Side-chain swaps in a minibinder against a bacterial PIN domain-containing protein

The target is a bacterial PIN domain-containing protein: MHTLDASSILHAWDNYPFTQFPGLWDWLAGQIQAQRLSIPTVALEEVGHKSPDCATWLKSQNIRRLPMGNAVLQAAKQIKDEVGIQNDKYHPKGVDENDILIIASAQYHGTTLVTDEKRQFGKQNEPTKRKIPAVCDLPGVQVAHLNFLDYLRQSQQVF

The starting binder: MKKEFKFSEEQKEYLKRLLKEMEFYKKYGGKDKDSKEDGLYNIYIKFRLLIIEIEEEQERKEN

The predicted pose of the binder on its target:
């Protein structure tokens, strides 16, 4: 079970043009229809703002939108605390409100997050500068994640 | 002694953004009914998260 963020599917849309990679998008449609691939509604809205055609395609495939009930909101609050976001002071180069909700959705639903946000391998002097992959790796968060290319590699599919 | 609650500047700006997004979806509705429902739902969720944060901040200051 995998969950997309906006960065992952936008990366795919831009780098694997729909009309030139029909096998890839047919395979993705199958994953969506089998409910193996889902998206939080905040991520789908973000896709819609940046690439309306991508969002329209996702909706046409009836992609599952992960529900964000009270349990997801409580997880989001705990992740904000783990990152060190106090009084809603988000760092402009770190995770924002949408990112926190996306990570919390993946955590609560037990899904692997597909994200193309930048990985951070060195020390982070400011904890709130962490992006999605680094936040997912925090001890109090522990959300499995990979980028879109690695998601395709893991499938071992030939397109 | 009565503690005065104050929104942080970031919380005030965030609230203004949520209100602006709500007015957009209320007036224009997005591209279709589904887009409007998604937009309003996301605003609702973000508002609920903000309320949770405010209530926990108040609790910490009172204790």
């Amino acid at each position: 079970m995998h969950t997309l963020d906006a960065s992952s599917i936008l990366h795919a849309w831009d780098n694997y043009p729909f009309t030139q990679f029909p096998g890839l998008w047919d395979w993705l449609a199958g994953q969506i229809q089998a409910q193996r691939l889902s998206i939080p509604t905040v991520a789908l809205e973000e896709v819609g703002h940046k690439s309306p055609d991508c969002a329209t395609w996702l909706k046409s495939q009836n992609i599952r939108r992960l529900p964000m009930g009270n349990a997801v909101l409580q997880a989001a609050k705990q992740i904000k605390d783990e990152v060190g976001i106090q009084n809603d002071k988000y760092h402009p180069k770190g995770v924002d409100e949408n990112d926190i909700l996306i990570i919390a959705s993946a955590q609560y639903h037990g899904t692997t997050l597909v994200t193309d946000e930048k990985r951070q391998f060195g020390k982070q002097n400011e904890p709130t500068k962490r992006k999605i992959p680094a936040v997912c790796d925090l001890p109090g968060v522990q959300v499995a994640h990979l980028n879109f290319l690695d998601y395709l590699r893991q499938s071992q599919q030939v397109f | 002694m009565k503690k005065e609650f104050k929104f942080s500047e970031e919380q005030k700006e965030y609230l203004k953004r949520l209100l602006k997004e709500m007015e957009f979806y209320k007036k224009y509705g997005g591209k279709d009914k589904d887009s409007k429902e998604d937009g309003l739902y996301n605003i609702y969720i973000k508002f609920r998260l903000l309320i949770i944060e405010i209530e926990e901040e108040q609790e910490r200051k009172e204790n």

Every structure and outcome here is computed, and none has been confirmed by experiment.

1. The first mutant is I52P, at a residue in binder helix 2 that rests against target L73 and K77. With this swap, the modelled complex seems far more loosely bound. No reliable pose emerges, probably because proline both disrupts the helix and removes a hydrophobic contact. The starting design remains the current lead.

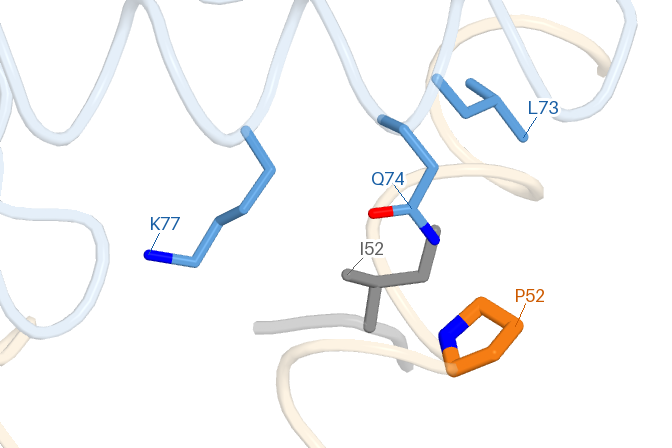
I52P laid onto the earlier pose, with the old side chain gray, the new one orange, and target L73, Q74 and K77 blue. Dashes in these pictures mark polar contacts in a single prediction; some don't hold up in repeat predictions, and the text doesn't count them.

2. Next come K3E, N42A, E57D and R60V. Binder N42 hydrogen-bonds to target E45 and the backbone of T41 and V42. Binder K3 has no steady partner, E57 grazes target N87, and R60 sits near the like-charged target K77. In this mutant, the binder's predicted hold is about unchanged. A42 leans on target E45 and D57 forms a salt bridge with target K77, while binder R17 and E53 each lose one. Gains and losses may cancel, and nothing is kept.

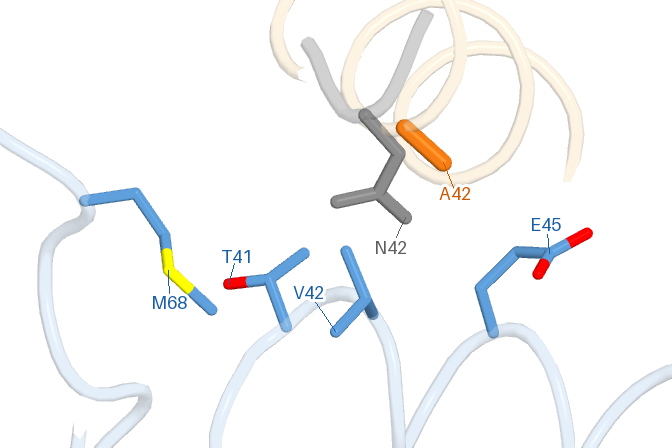
N42A beside target T41, V42, E45 and M68.

3. Q11L comes with L50M. Q11, in binder helix 1, lies against target N87 and D88 and hydrogen-bonds to the latter, which binder L50 brushes. We'd expect binding to be weaker than the current lead's. The mutant cannot be placed with confidence. Leucine's inability to make the glutamine's hydrogen bond is a plausible cause, though L50M may contribute.

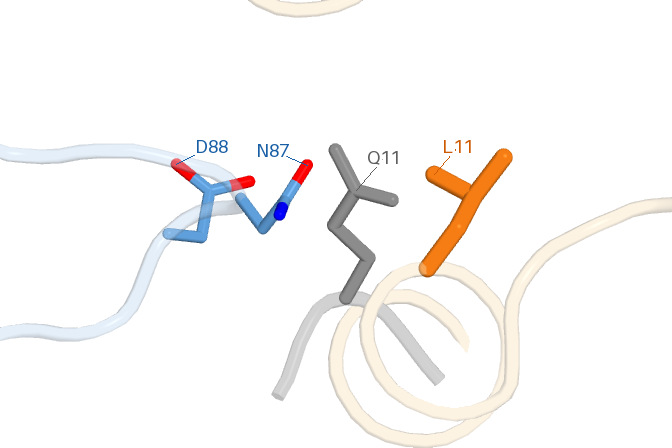
Q11L beside target N87 and D88.

4. I52S and E56A change the isoleucine lying on target L73 and K77 and a glutamate salt-bridged to that lysine. Following these swaps, the target is predicted to be bound far worse than by the current lead. There is no dependable pose to inspect, but small side chains would presumably give up both the hydrophobic cover and the charge pairing.

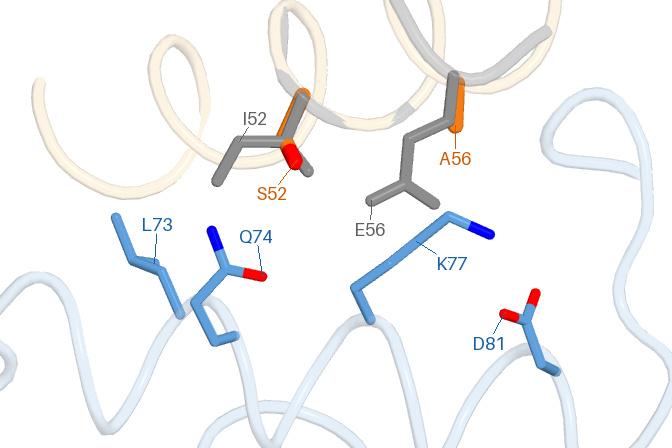
I52S and E56A laid onto the earlier pose, with target L73, Q74, K77 and D81.

5. This mutant combines K31I, D34W, N42W and E56D. On the target, the old lysine touches P52, the aspartate pairs with K59 and R65, the asparagine contacts T41, V42 and E45, and the glutamate pairs with K77. The expected effect on affinity is strongly detrimental. No convincing pose results. Lost salt bridges or crowding by tryptophan could be responsible, but the swaps cannot be separated.

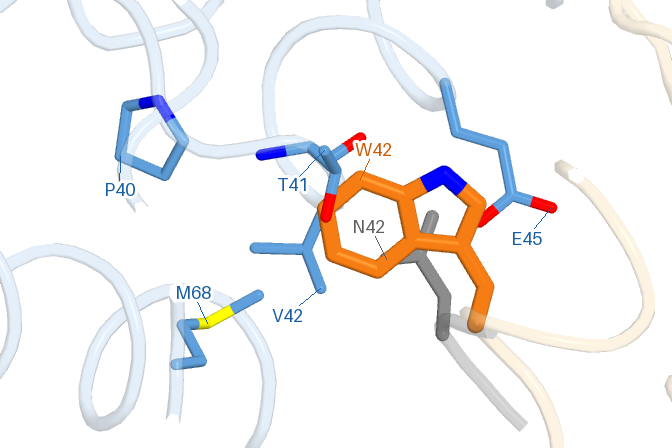
N42W laid onto the earlier pose, with target P40, T41, V42, E45 and M68.

6. E57W replaces a helix 2 glutamate that only skims target N87. With E57W, the modelled complex seems more tightly bound. The tryptophan finds no steady partner on the target, so the contacts don't explain the gain. This mutant becomes the current lead.

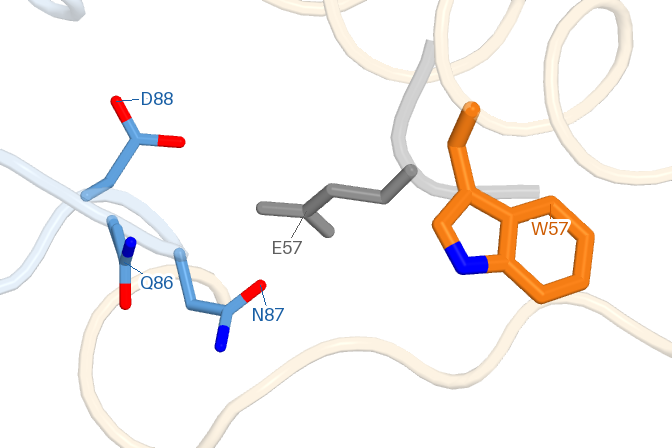
E57W beside target Q86, N87 and D88.

7. E10S, Y14L, F24Y and E55D come together. Binder E10, Y14 and F24 rest on target K89, E97 and H49 respectively, while binder E55 has no lasting contact. Here the binder's predicted hold is much weaker. S10 shifts to target N87, L14 shifts to target D88, and Y24 hardly reaches target H49. Binder S8 and Q11 lose their hydrogen bonds, suggesting that helix 1 has slipped.

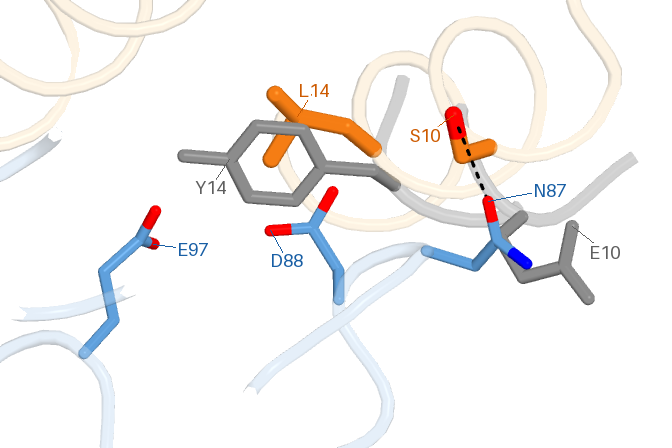
E10S and Y14L, with the old binder laid onto the new pose, beside target N87, D88 and E97.

8. L49F and L50V alter neighbours in helix 2. Binder L49 lightly touches target L73, A76, K77, K80 and L101, and binder L50 brushes target D88. For this pair, we'd expect weaker binding than the current lead's. F49 settles against target A76, K77, K80, I100 and L101, while V50 loses touch with the target. The ring appears well accommodated, so the cost may lie with valine, which is less suited to helices than leucine.

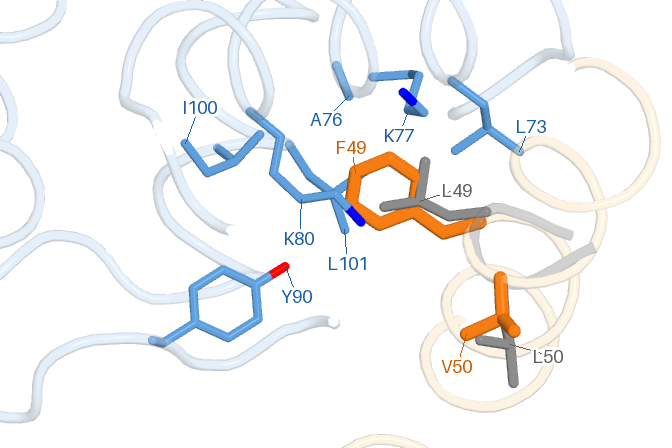
L49F and L50V beside target L73, A76, K77, K80, Y90, I100 and L101.

9. Now L49F joins D34S, N42A and I54V. Binder D34 pairs with target R65, and binder N42 hydrogen-bonds to target T41, V42 and E45. Binder L49 sits loosely in its pocket, and I54 makes no steady contact. Following these swaps, the target is predicted to be bound better than by the current lead. F49 contacts target A76, K77, K80, E97, I100 and L101, A42 fits against target V42 and E45, and binder D38 gains a salt bridge to target K59. Fuller packing by the ring is a likely contributor, though it isn't isolated. All four swaps carry forward.

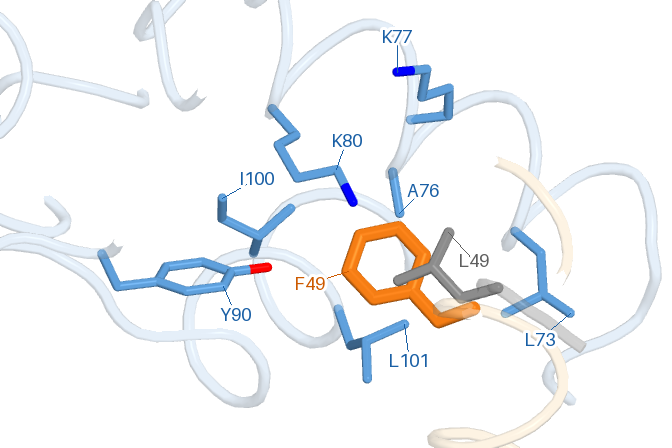
L49F among target L73, A76, K77, K80, Y90, I100 and L101.

10. Y25I and R48L replace a tyrosine that hydrogen-bonds to target E45 and H49 and an arginine lying on target L73. The computed effect on affinity is severely detrimental. L48 still reaches target L73, but I25 has no steady contact. That points toward the loss of the tyrosine's reach and hydroxyl, without clearing R48L.

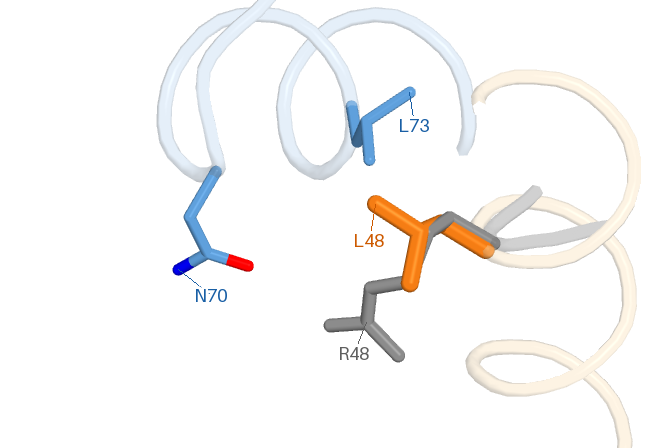
R48L beside target N70 and L73.

11. E10S is paired with Y41A. Binder E10 lies against target K89, while binder Y41 touches target T41 and hydrogen-bonds to the backbone of target M68. With these swaps, the modelled complex seems more tightly bound. S10 keeps the K89 contact, binder I45 now meets target T41 and V42, and binder S34 hydrogen-bonds to target K59. Removing the bulky ring may let helix 2 settle closer, although either swap could matter. Both join the current lead.

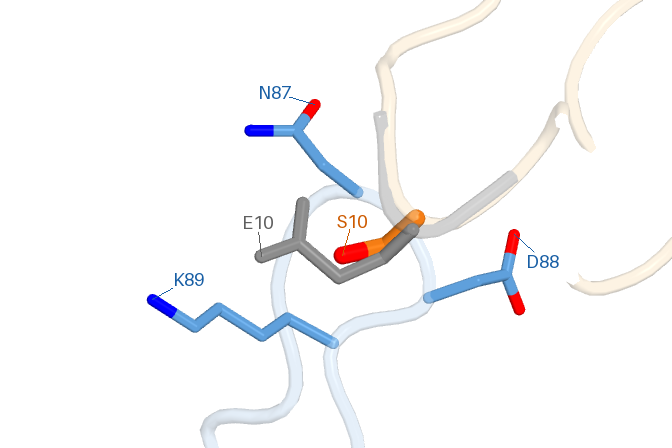
E10S beside target N87, D88 and K89.

12. This mutant carries S35F, F49L, E53N and E56D. Binder S35 grazes target K59, F49 fills its pocket, E53 forms salt bridges with target K77 and K80, and E56 leans on target K77. The binder's predicted hold is weaker. L49 misses target K80, E97 and I100, and N53 makes neither salt bridge. These losses probably outweigh F35 reaching target G48 and H49 and D56 pairing with target K77.

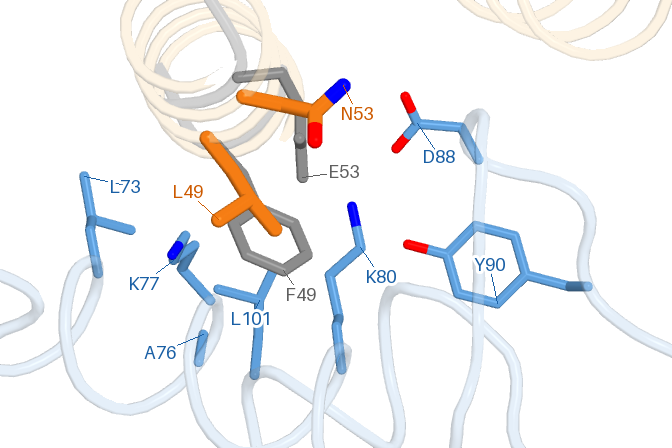
F49L and E53N beside target L73, A76, K77, K80, D88, Y90 and L101.

13. L50V alone changes the leucine that brushes target D88. We'd expect binding to be weaker than the current lead's. Valine keeps that faint contact, but binder F49 loses its contact with target E97. The beta-branched side chain may disturb the helix locally, which could also account for mutant 8.

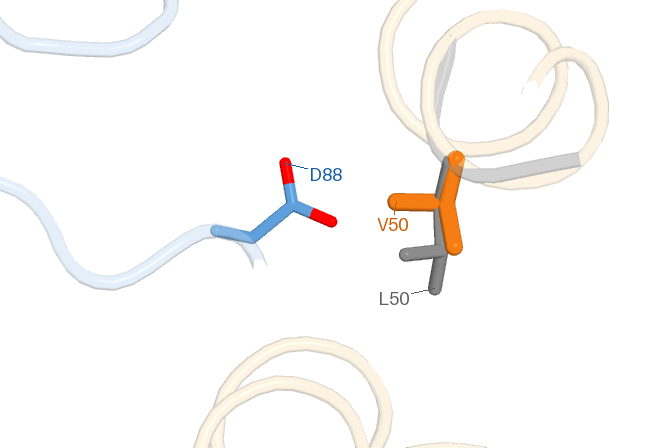
L50V beside target D88.

14. Y14I replaces the helix 1 ring resting on target E97. Following this swap, the target is predicted to be bound far worse than by the current lead. I14 moves to target D88, and binder S8 and S10 let go of target N87 and K89. Leucine shifts similarly in mutant 7, so an aliphatic side chain seems unable to hold helix 1 where tyrosine does.

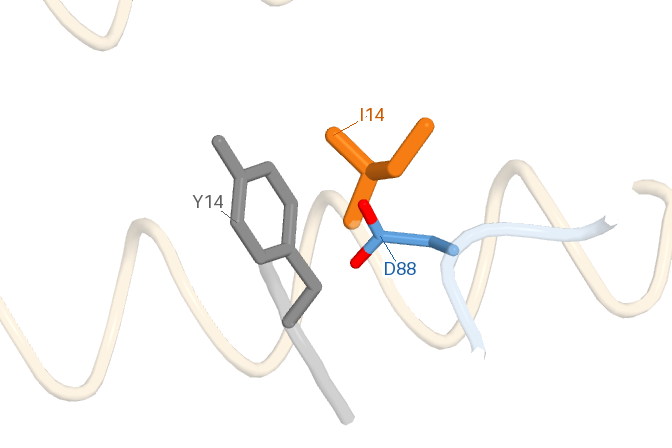
Y14I, with the old binder laid onto the new pose, beside target D88.

15. A41V and E56W change an alanine that just reaches target T41 and a glutamate lying on target K77, near target D81. The expected effect on affinity is strongly detrimental. V41 presses on target T41 and W56 on target K77 and D81, yet binder S8 and S10 lose their contacts with the target's N87 to K89 loop. Extra bulk at either site may tilt the binder.

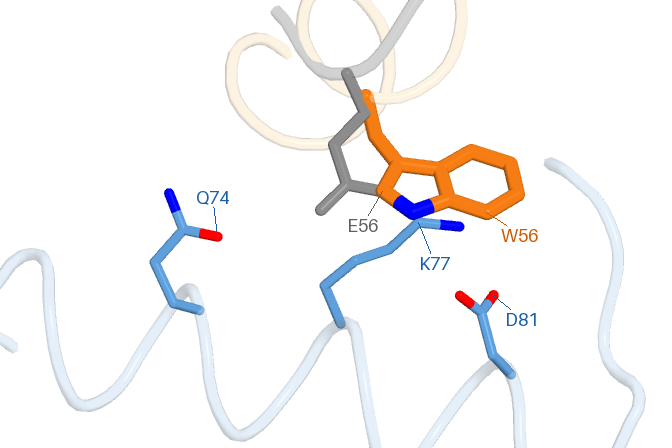
E56W beside target Q74, K77 and D81.

16. E21K accompanies L50V. Binder E21 sits near the like-charged target E45, and binder L50 skims target D88. With this pair, the modelled complex seems more loosely bound. K21 finds no steady partner, and binder R17 loses its salt bridge to target E97. L50V is unfavourable alone, so it may explain the drop, with the charge reversal failing to compensate.

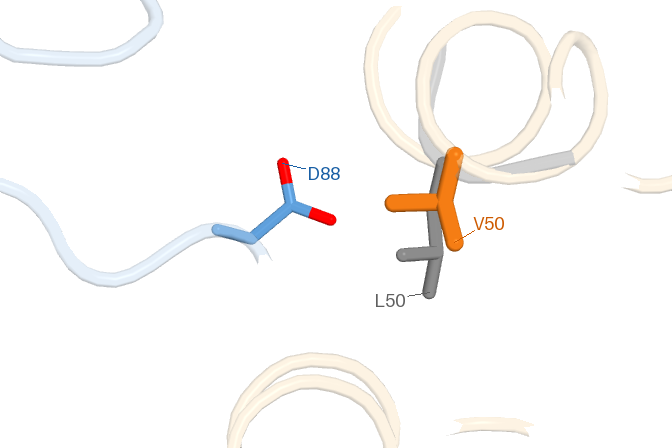
L50V beside target D88.

The best design is mutant 11, which carries E10S, D34S, Y41A, N42A, L49F, I54V and E57W. It has a confidently modelled interface and is predicted to bind far better than the start: MKKEFKFSESQKEYLKRLLKEMEFYKKYGGKDKSSKEDGLAAIYIKFRFLIIEVEEWQERKEN

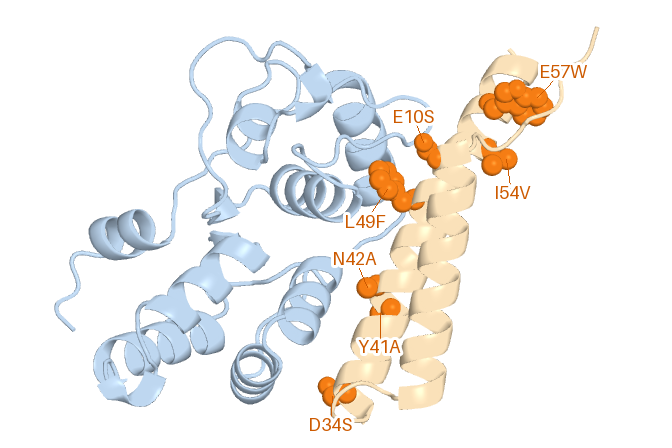
The final complex, with the target pale blue, the binder pale orange, and side chains that differ from the start as orange spheres.

Against this target, the predictions favor a hydrophobic stripe on binder helix 2: I45 against target M68 and L101, phenylalanine at 49 in the pocket around target A76, I100 and L101, and isoleucine at 52 over target L73. Acidic residues flank it, with binder D38 pairing with target K59 and R65, and binder E53 with target K77 and K80. Alanines at binder positions 41 and 42 fit well, although they, like F49, are only tested alongside other swaps. Tryptophan at 57 helps for no visible reason.

On helix 1, the predictions favor tyrosine at 14 against target E97, and probably hydrogen-bonding side chains at 11 and 25 for target D88 and E45. The clearest things to avoid in the binder are proline at 52, valine at 50 and isoleucine at 14. The combined swaps also caution against a small polar residue at 52, losing the charge at 53, and adding bulk at 41, 42 or 56.